# Side-chain changes at the interface of a minibinder with enoyl-CoA hydratase

Target, a chordate enoyl-CoA hydratase: MPIPTIAALDAFALGGGLDWAMGHDATPAAEVEMMGVTETKLAIIPGGGGTQNLTRLVGVGKAKELAFTARMIDGKEAERIGLVNRSVPQNESGDAAYQAALDLAREIKPNGPIALRMAKTAINYGSEVDLSTALAIEQMCYAQVIPTEDRMEGLMAFMQKRKPEYTGN

Starting minibinder: GEYILVVAFGRSSADVPSSVFRSLSERLSNLSEEERERLAEMRPEEAARALLGDEEAARFGLLIEFIPLP

Backbone model:
């Protein structure tokens, strides 16, 4: 999806649920919630992209350790190793990760939407190729923001020391 | 228009089958702008029910929110 996507974990996440959550751009989690790639306990593997997403988030060594042991870790450990973007203490309503996701979305919302889409494209596709090709992709993505009205608005607002007003054009 | 998609899981100790999430991802990717705007006006729990049905959305405490971009 070309838009920013955020998955919040206020419940424990195993197998397919965690695989799917790992496919999002950001994943806040409550500190106490448990997560794991537990499929090897069932003599199968994480099939929903889990072997690949896990590796990209935590590195090959940690991914193998988690997949082979099938152990669960909490949100604090998940943040420490890069499996989730941040962990937060749970609240009385049980929705602390959801509230953190809304706060993140509010922080993203004032930025230029074309620039957000192009940054996501450059990061996602660039991470799958060699550096030389990745930088060519970045240049192609940058070229798409150059003619936008929002690029000029960003420059003008900066020079005028005011908050920019983006329109997605 | 453009939006930020927020999906939250709460109240569940059960693992959701991968097929449910593939279905959800496909439906979200294929939403018309009119359908998305309708969903965006709902409460997050109501939007989740509209996309997955009452039983599945409630079982996993699913919340879906669309936060509009300019």
């Amino acid at each position: 999806m070309p838009i920013p996507t955020i998955a919040a974990l206020d419940a424990f996440a195993l197998g397919g649920g965690l695989d799917w959550a790992m496919g999002h751009d950001a994943t806040p989690a409550a500190e106490v919630e448990m997560m794991g790639v537990t499929e090897t306990k069932l003599a199968i593997i994480p099939g929903g992209g889990g072997t690949q997403n896990l590796t990209r988030l935590v590195g090959v060594g940690k991914a193998k350790e988690l997949a082979f042991t099938a152990r669960m870790i909490d949100g604090k450990e998940a943040e420490r190793i890069g499996l989730v973007n941040r962990s937060v203490p749970q609240n009385e309503s049980g929705d602390a990760a959801y509230q953190a996701a809304l706060d993140l979305a509010r922080e993203i919302k004032p930025n230029g939407p074309i620039a957000l889409r192009m940054a996501k494209t450059a990061i996602n596709y660039g991470s799958e190729v060699d550096l030389s090709t990745a930088l060519a992709i970045e240049q192609m993505c940058y070229a798409q923001v150059i003619p936008t009205e929002d690029r000029m608005e960003g420059l003008m607002a900066f020079m005028q020391k005011r908050k920019p007003e983006y329109t997605g054009n | 228009g453009e939006y930020i998609l927020v999906v939250a899981f709460g109240r569940s100790s059960a693992d959701v089958p991968s097929s449910v999430f593939r279905s959800l991802s496909e439906r979200l990717s294929n939403l018309s702008e009119e359908e998305r705007e309708r969903l965006a006006e709902m409460r997050p729990e109501e939007a989740a029910r509209a996309l997955l049905g009452d039983e599945e959305a409630a079982r996993f405490g699913l919340l879906i929110e669309f936060i509009p971009l300019p």

The binder's first strand paired with the target's backbone around Ile6 and Ala8, flanked by the target's helical residues Trp20 and Tyr98. Both ends of the binder lay near the target's Pro113. All structures and effects described here are unverified predictions, computed rather than measured. Each step changed the template, meaning the best design so far, and was compared with it.

## The first strand

In step 1, Tyr3Pro with Ser13Ala shifted predicted binding downward. Pro3 still rested on the target's Ile3, and position 13 remained peripheral, so the contacts did not explain the loss. Proline may have suited this strand position poorly.

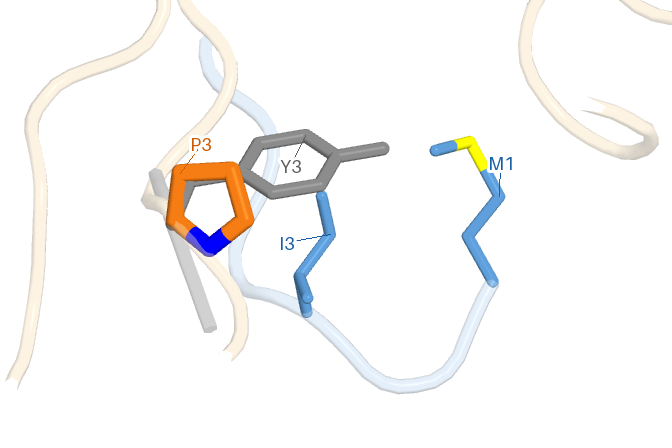
Tyr3Pro near the target's Met1 and Ile3, with the old side chain gray, the new one orange and target residues blue. The close-ups each come from a single predicted structure, whose polar contacts are dashed; only those that persist from model to model count as bonds in the text.

With Val7Tyr, Phe9Gln, Leu63Phe and Leu69Phe in step 2, binding was expected to be far poorer. Tyr7 and Phe69 added contacts, but Gln9 lost phenylalanine's backbone hydrogen bonds and its packing against the target's Leu9, Gly17 and Trp20. Phe63 also left the target's Tyr98. Placing a polar group at the hydrophobic site around position 9 was a plausible cause, though untested alone.

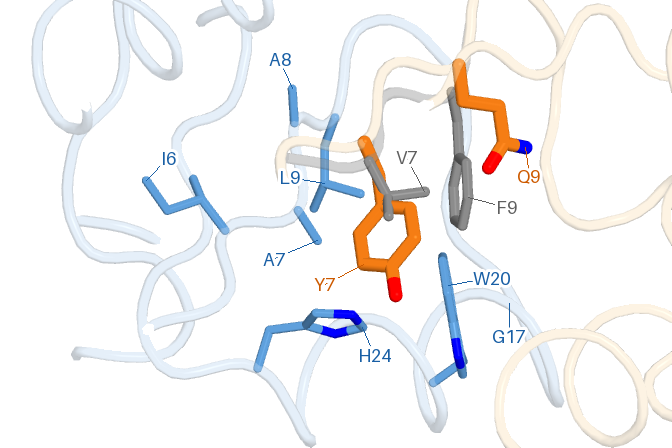
Val7Tyr and Phe9Gln beside the target's Ile6 to Leu9, Gly17, Trp20 and His24.

Step 3, Ile4Lys with Phe9Trp, was predicted to lower affinity sharply, and no reliable bound arrangement emerged. Lysine would bring charge among the target's Ile6, Ala105 and Ile108, while tryptophan might overfill the space phenylalanine had occupied.

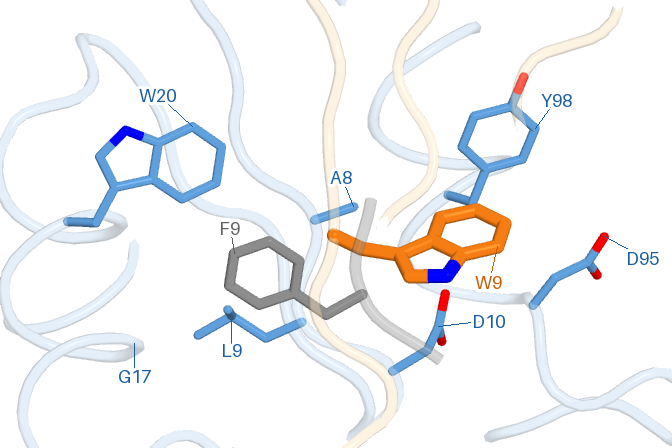
Phe9Trp among target residues including Leu9, Gly17 and Trp20.

## The Tyr98 region and the loop after the first strand

After Gly10Ser and Glu65Ala in step 4, the model showed a gain in affinity. Ser10 brushed the target's Gly94, and Ala65 gave up glutamate's hydrogen bond to the target's Tyr98, while the binder's Pro44 settled against that ring. Removing a charge beside it may have helped, or serine may have steadied the loop. Both changes entered the template.

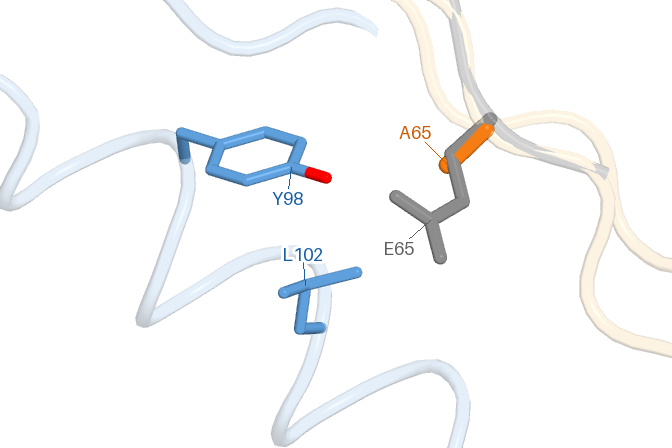
Glu65Ala beside the target's Tyr98 and Leu102.

The variant of step 5, Arg11Ile with Ser12Tyr, was predicted to associate less readily. Tyr12 gained packing against the target's Phe12 and Leu14, but the Ala8 residues of the two chains lost contact. Bulk in the loop may have disturbed the adjoining strand.

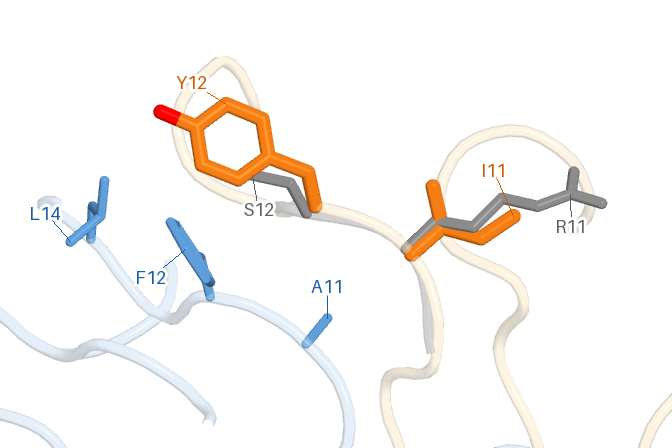
Ser12Tyr and Arg11Ile near the target's Ala11, Phe12 and Leu14.

In step 6, Val7Pro, Ser29Glu, Phe60Ile and Leu63Lys moved predicted binding upward. Pro7, lacking an amide hydrogen, gave up the backbone bond to the target's Ile6, but added packing against its Ala7 and His24. Lys63 stayed on the target's Tyr98 and formed a salt bridge with its Asp95, a pairing suited to lysine's hydrocarbon stem and charged tip. Glu29 reached the target's Met1, and Ile60 made no lasting contact. No single change could be credited, and all four were carried forward.

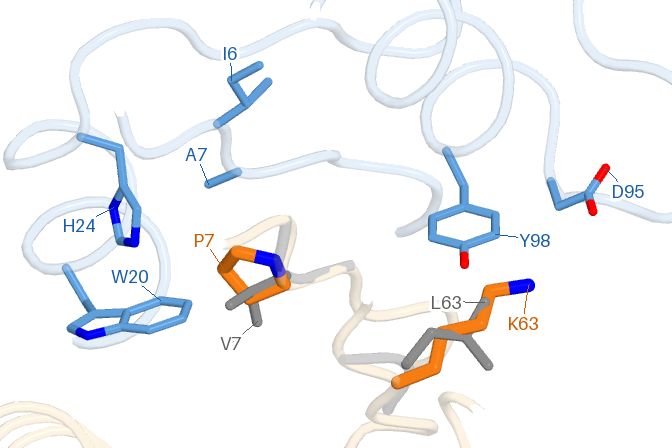
Val7Pro and Leu63Lys with the target's Ile6, Ala7, Trp20, His24, Asp95 and Tyr98.

## The Trp20 face and the rim

With Tyr3Phe and Ser18Asp in step 7, binding was expected to be comparable. The two positions only grazed the target's Ile3 and Gly16, respectively, before and after.

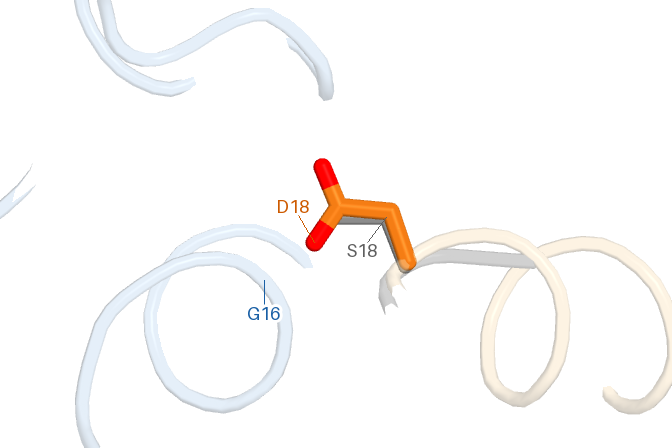
Ser18Asp near the target's Gly16.

Step 8 combined Glu2Ala, Tyr3Phe, Pro7Arg and Phe21Asp, and was predicted to be strongly affinity-lowering. Ala2 lost the salt bridge to the target's Arg117. Asp21 hydrogen-bonded to the target's Trp20 but no longer covered its Gly16 and Gly17, and the binder's Leu24 and Ser25 parted from Trp20. Arg7's hydrogen bonds to the target's Ile6 and His24 apparently could not compensate. Glycines leave a helix surface open, which probably suits a flat ring better than a carboxylate.

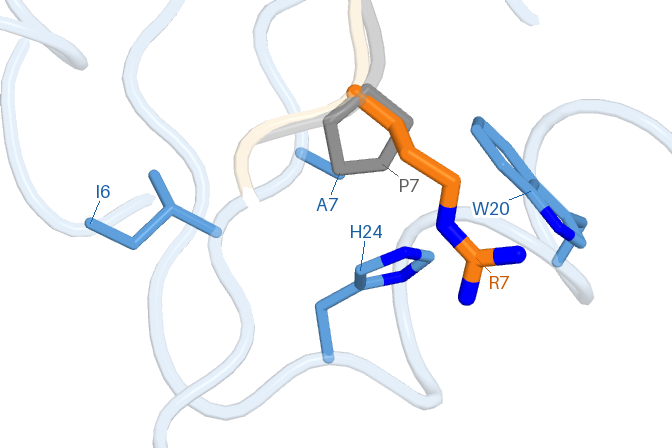
Pro7Arg beside the target's Ile6, Ala7, Trp20 and His24.

After Gly1Ser and Ala14Glu in step 9, computed affinity matched the template's. Position 1 stayed clear of the target, and the longer Glu14 leaned on the target's Leu14 without evident benefit.

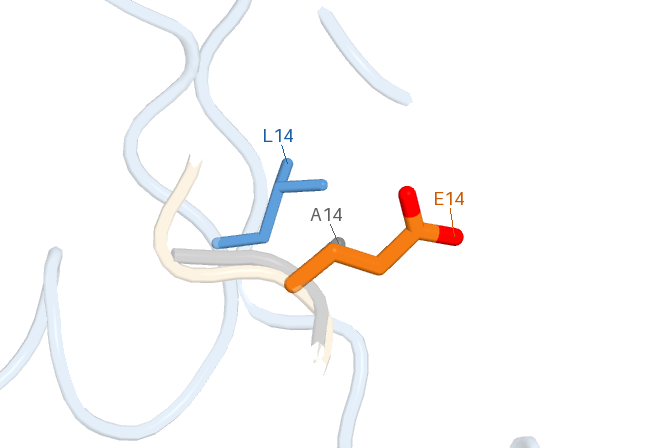
Ala14Glu near the target's Leu14.

The variant of step 10, Ala14Glu with Ala48Gly, was predicted to associate about as readily as the template. Glu14 again reached the target's Leu14, while position 48 lay outside the interface. The binder's Pro7 slipped from the target's His24 at no apparent cost.

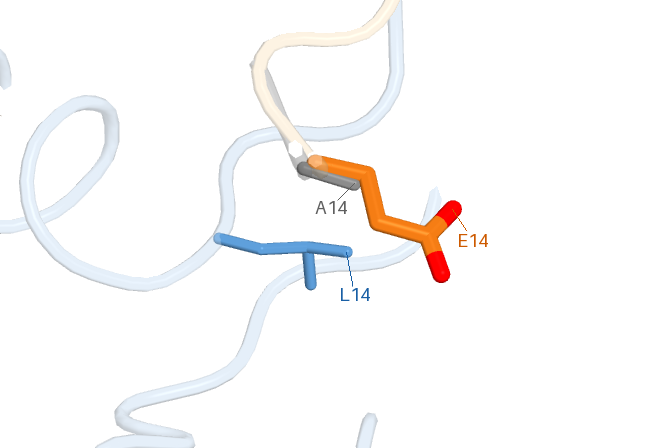
Ala14Glu and the target's Leu14.

In step 11, Arg11Lys with Ser18Asp left predicted binding level. Lys11 kept the positive charge at a marginal position. Asp18 hydrogen-bonded to the backbone of the target's Gly16, but such a bond at the rim may merely replace one to water.

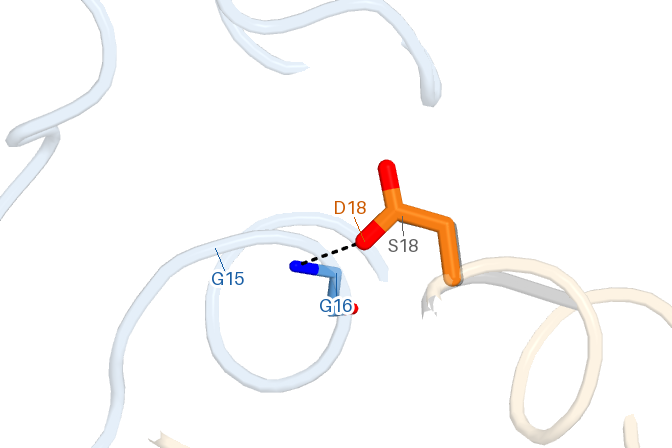
Ser18Asp beside the target's Gly15 and Gly16.

With Ala14Glu and Ser18Asp together in step 12, binding was again expected to be comparable. Glu14 met the target's Leu14, but Asp18 only skimmed its Gly16, suggesting that the earlier hydrogen bond was fragile.

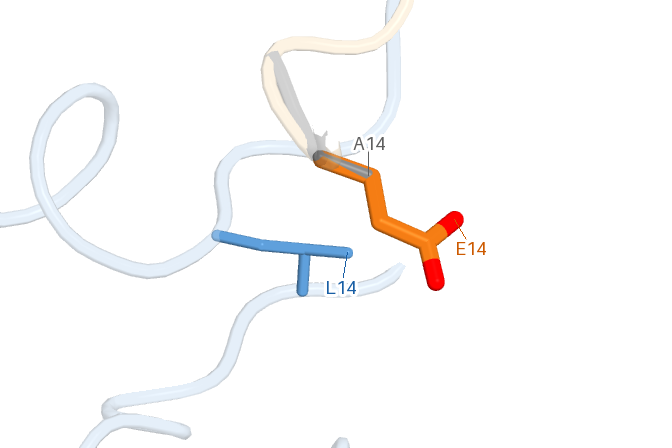
Ala14Glu next to the target's Leu14.

## The strand pairing and its flanks

Step 13, comprising Pro7Lys, Ala8Val, Phe21Tyr and Leu69Pro, was predicted to reduce affinity greatly. Lys7 hydrogen-bonded to the target's Ile6 and His24, and Val8 and Tyr21 kept their predecessors' partners. However, Pro69 withdrew from the target's Ile3 and Pro113, and the binder's Val6 left the target's Ala101 and Leu102. Lost hydrophobic packing may have outweighed the polar gains.

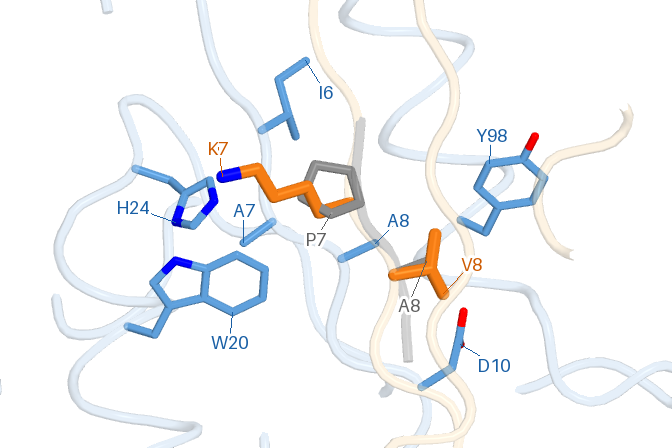
Pro7Lys and Ala8Val among target residues including Ile6, Ala8, Trp20, His24 and Tyr98.

After Phe21Asn, Pro44Tyr, Lys63Phe and Pro70Asp in step 14, the model showed a large loss in affinity and could not place the binder reliably. The changes removed the ring facing the target's Trp20, the charge paired with its Asp95 and the proline against its Tyr166, and added bulk near its Tyr98. Their effects could not be separated.

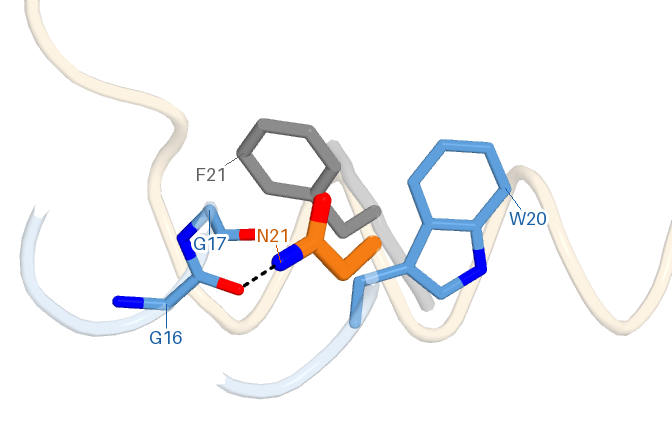
Phe21Asn near the target's Gly16, Gly17 and Trp20.

The variant of step 15, with Pro7Glu, Ser10Met, Ser12Gly and Ser13Asp, was predicted to associate less readily. Glu7 hydrogen-bonded to the target's Ile6 and His24, and Met10 packed against its Asp10, Gly94 and Asp95. Asp13, however, lost serine's hydrogen bonds to the backbone of the target's Phe12 and Leu14. That loss, perhaps with added flexibility from Gly12, may have loosened the loop.

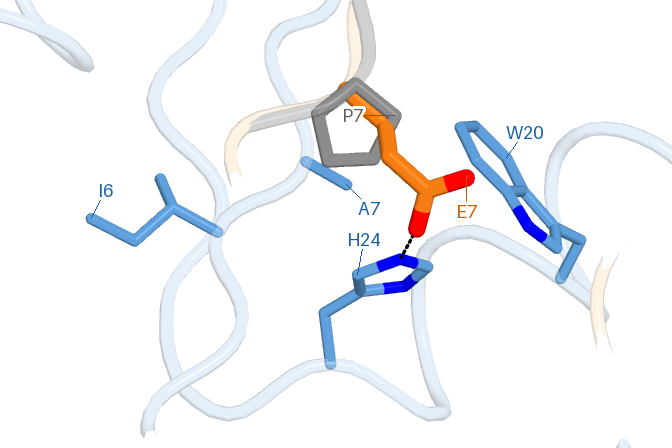
Pro7Glu beside the target's Ile6, Ala7, Trp20 and His24.

## The chain ends and the first helix

In step 16, Glu2Asp, Ala14Ser, Ser25Lys and Pro68Glu moved predicted binding in neither direction. The shorter Asp2 preserved the salt bridge to the target's Arg117, and positions 14 and 68 remained marginal. Lys25 lost serine's hydrogen bond to the target's Trp20, which therefore seemed dispensable.

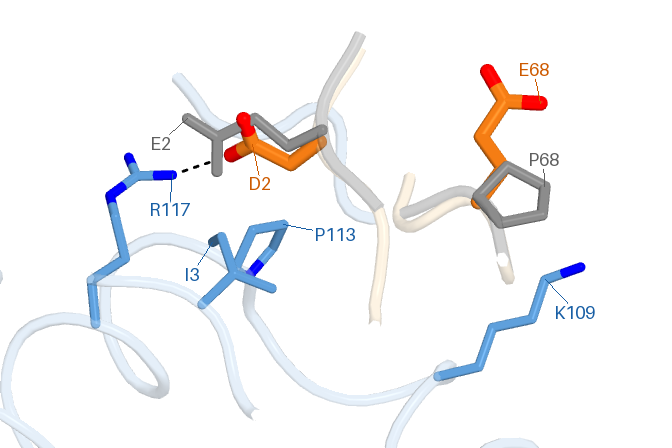
Glu2Asp and Pro68Glu near the target's Ile3, Lys109, Pro113 and Arg117.

With Ile4Met, Ser18Thr, Glu29Asp and Pro70Val in step 17, binding was expected to be similar to the template's. Met4 kept hydrophobic contact with the target's Ala105 and Ile108, trading its Ile6 for Ile3, Pro4 and Lys109. Val70 held the target's Pro113 but not its Tyr166, Asp29 drew back from its Met1, and Thr18 stayed peripheral.

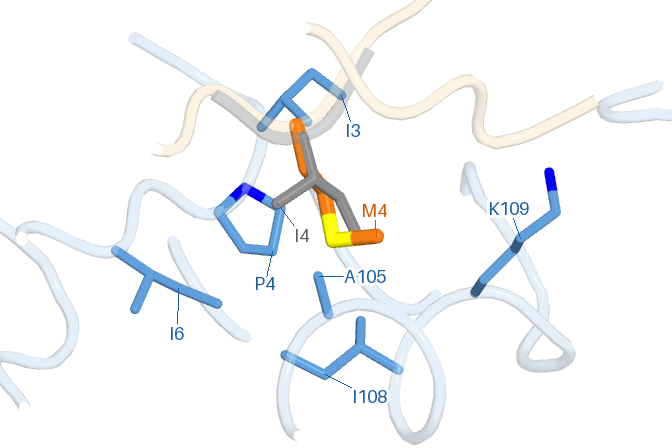
Ile4Met among the target's Ile3, Pro4, Ile6, Ala105, Ile108 and Lys109.

## The interface as a whole

The best design was that of step 6, carrying Val7Pro, Gly10Ser, Ser29Glu, Phe60Ile, Leu63Lys and Glu65Ala. Its interface was modelled with confidence, and it was predicted to bind better than the starting design.

Final sequence: GEYILVPAFSRSSADVPSSVFRSLSERLENLSEEERERLAEMRPEEAARALLGDEEAARIGLKIAFIPLP

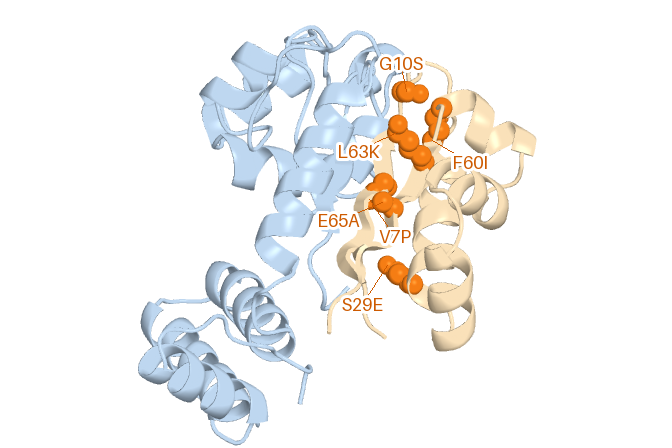
The final complex, with the target pale blue, the binder pale orange and side chains differing from the start as orange spheres.

The predictions favored a binder strand paired with the target's Ile6 to Asp10 and flanked by hydrophobic packing, although every inference rested on combined changes. On one side, they favored phenylalanine at binder positions 9 and 21 and a compact proline at 7, all against the target's Trp20. On the other, they favored isoleucine or methionine at 4 against the target's Ala105 and Ile108, with Val6, a small residue at 65 and lysine at 63 around its Tyr98 and Asp95. An acid at binder position 2 suited the target's Arg117, leucine at 69 its Pro113, and serine at 13 its loop backbone. Binder positions 14 and 18 tolerated the substitutions tried.

Features to avoid, judging from the variants predicted to bind worse, were charge at binder positions 4 or 7, replacement of Phe9 or Phe21, bulk at 12, and proline at 3 or 69. Extra hydrogen bonds did not appear to repay the loss of hydrophobic packing.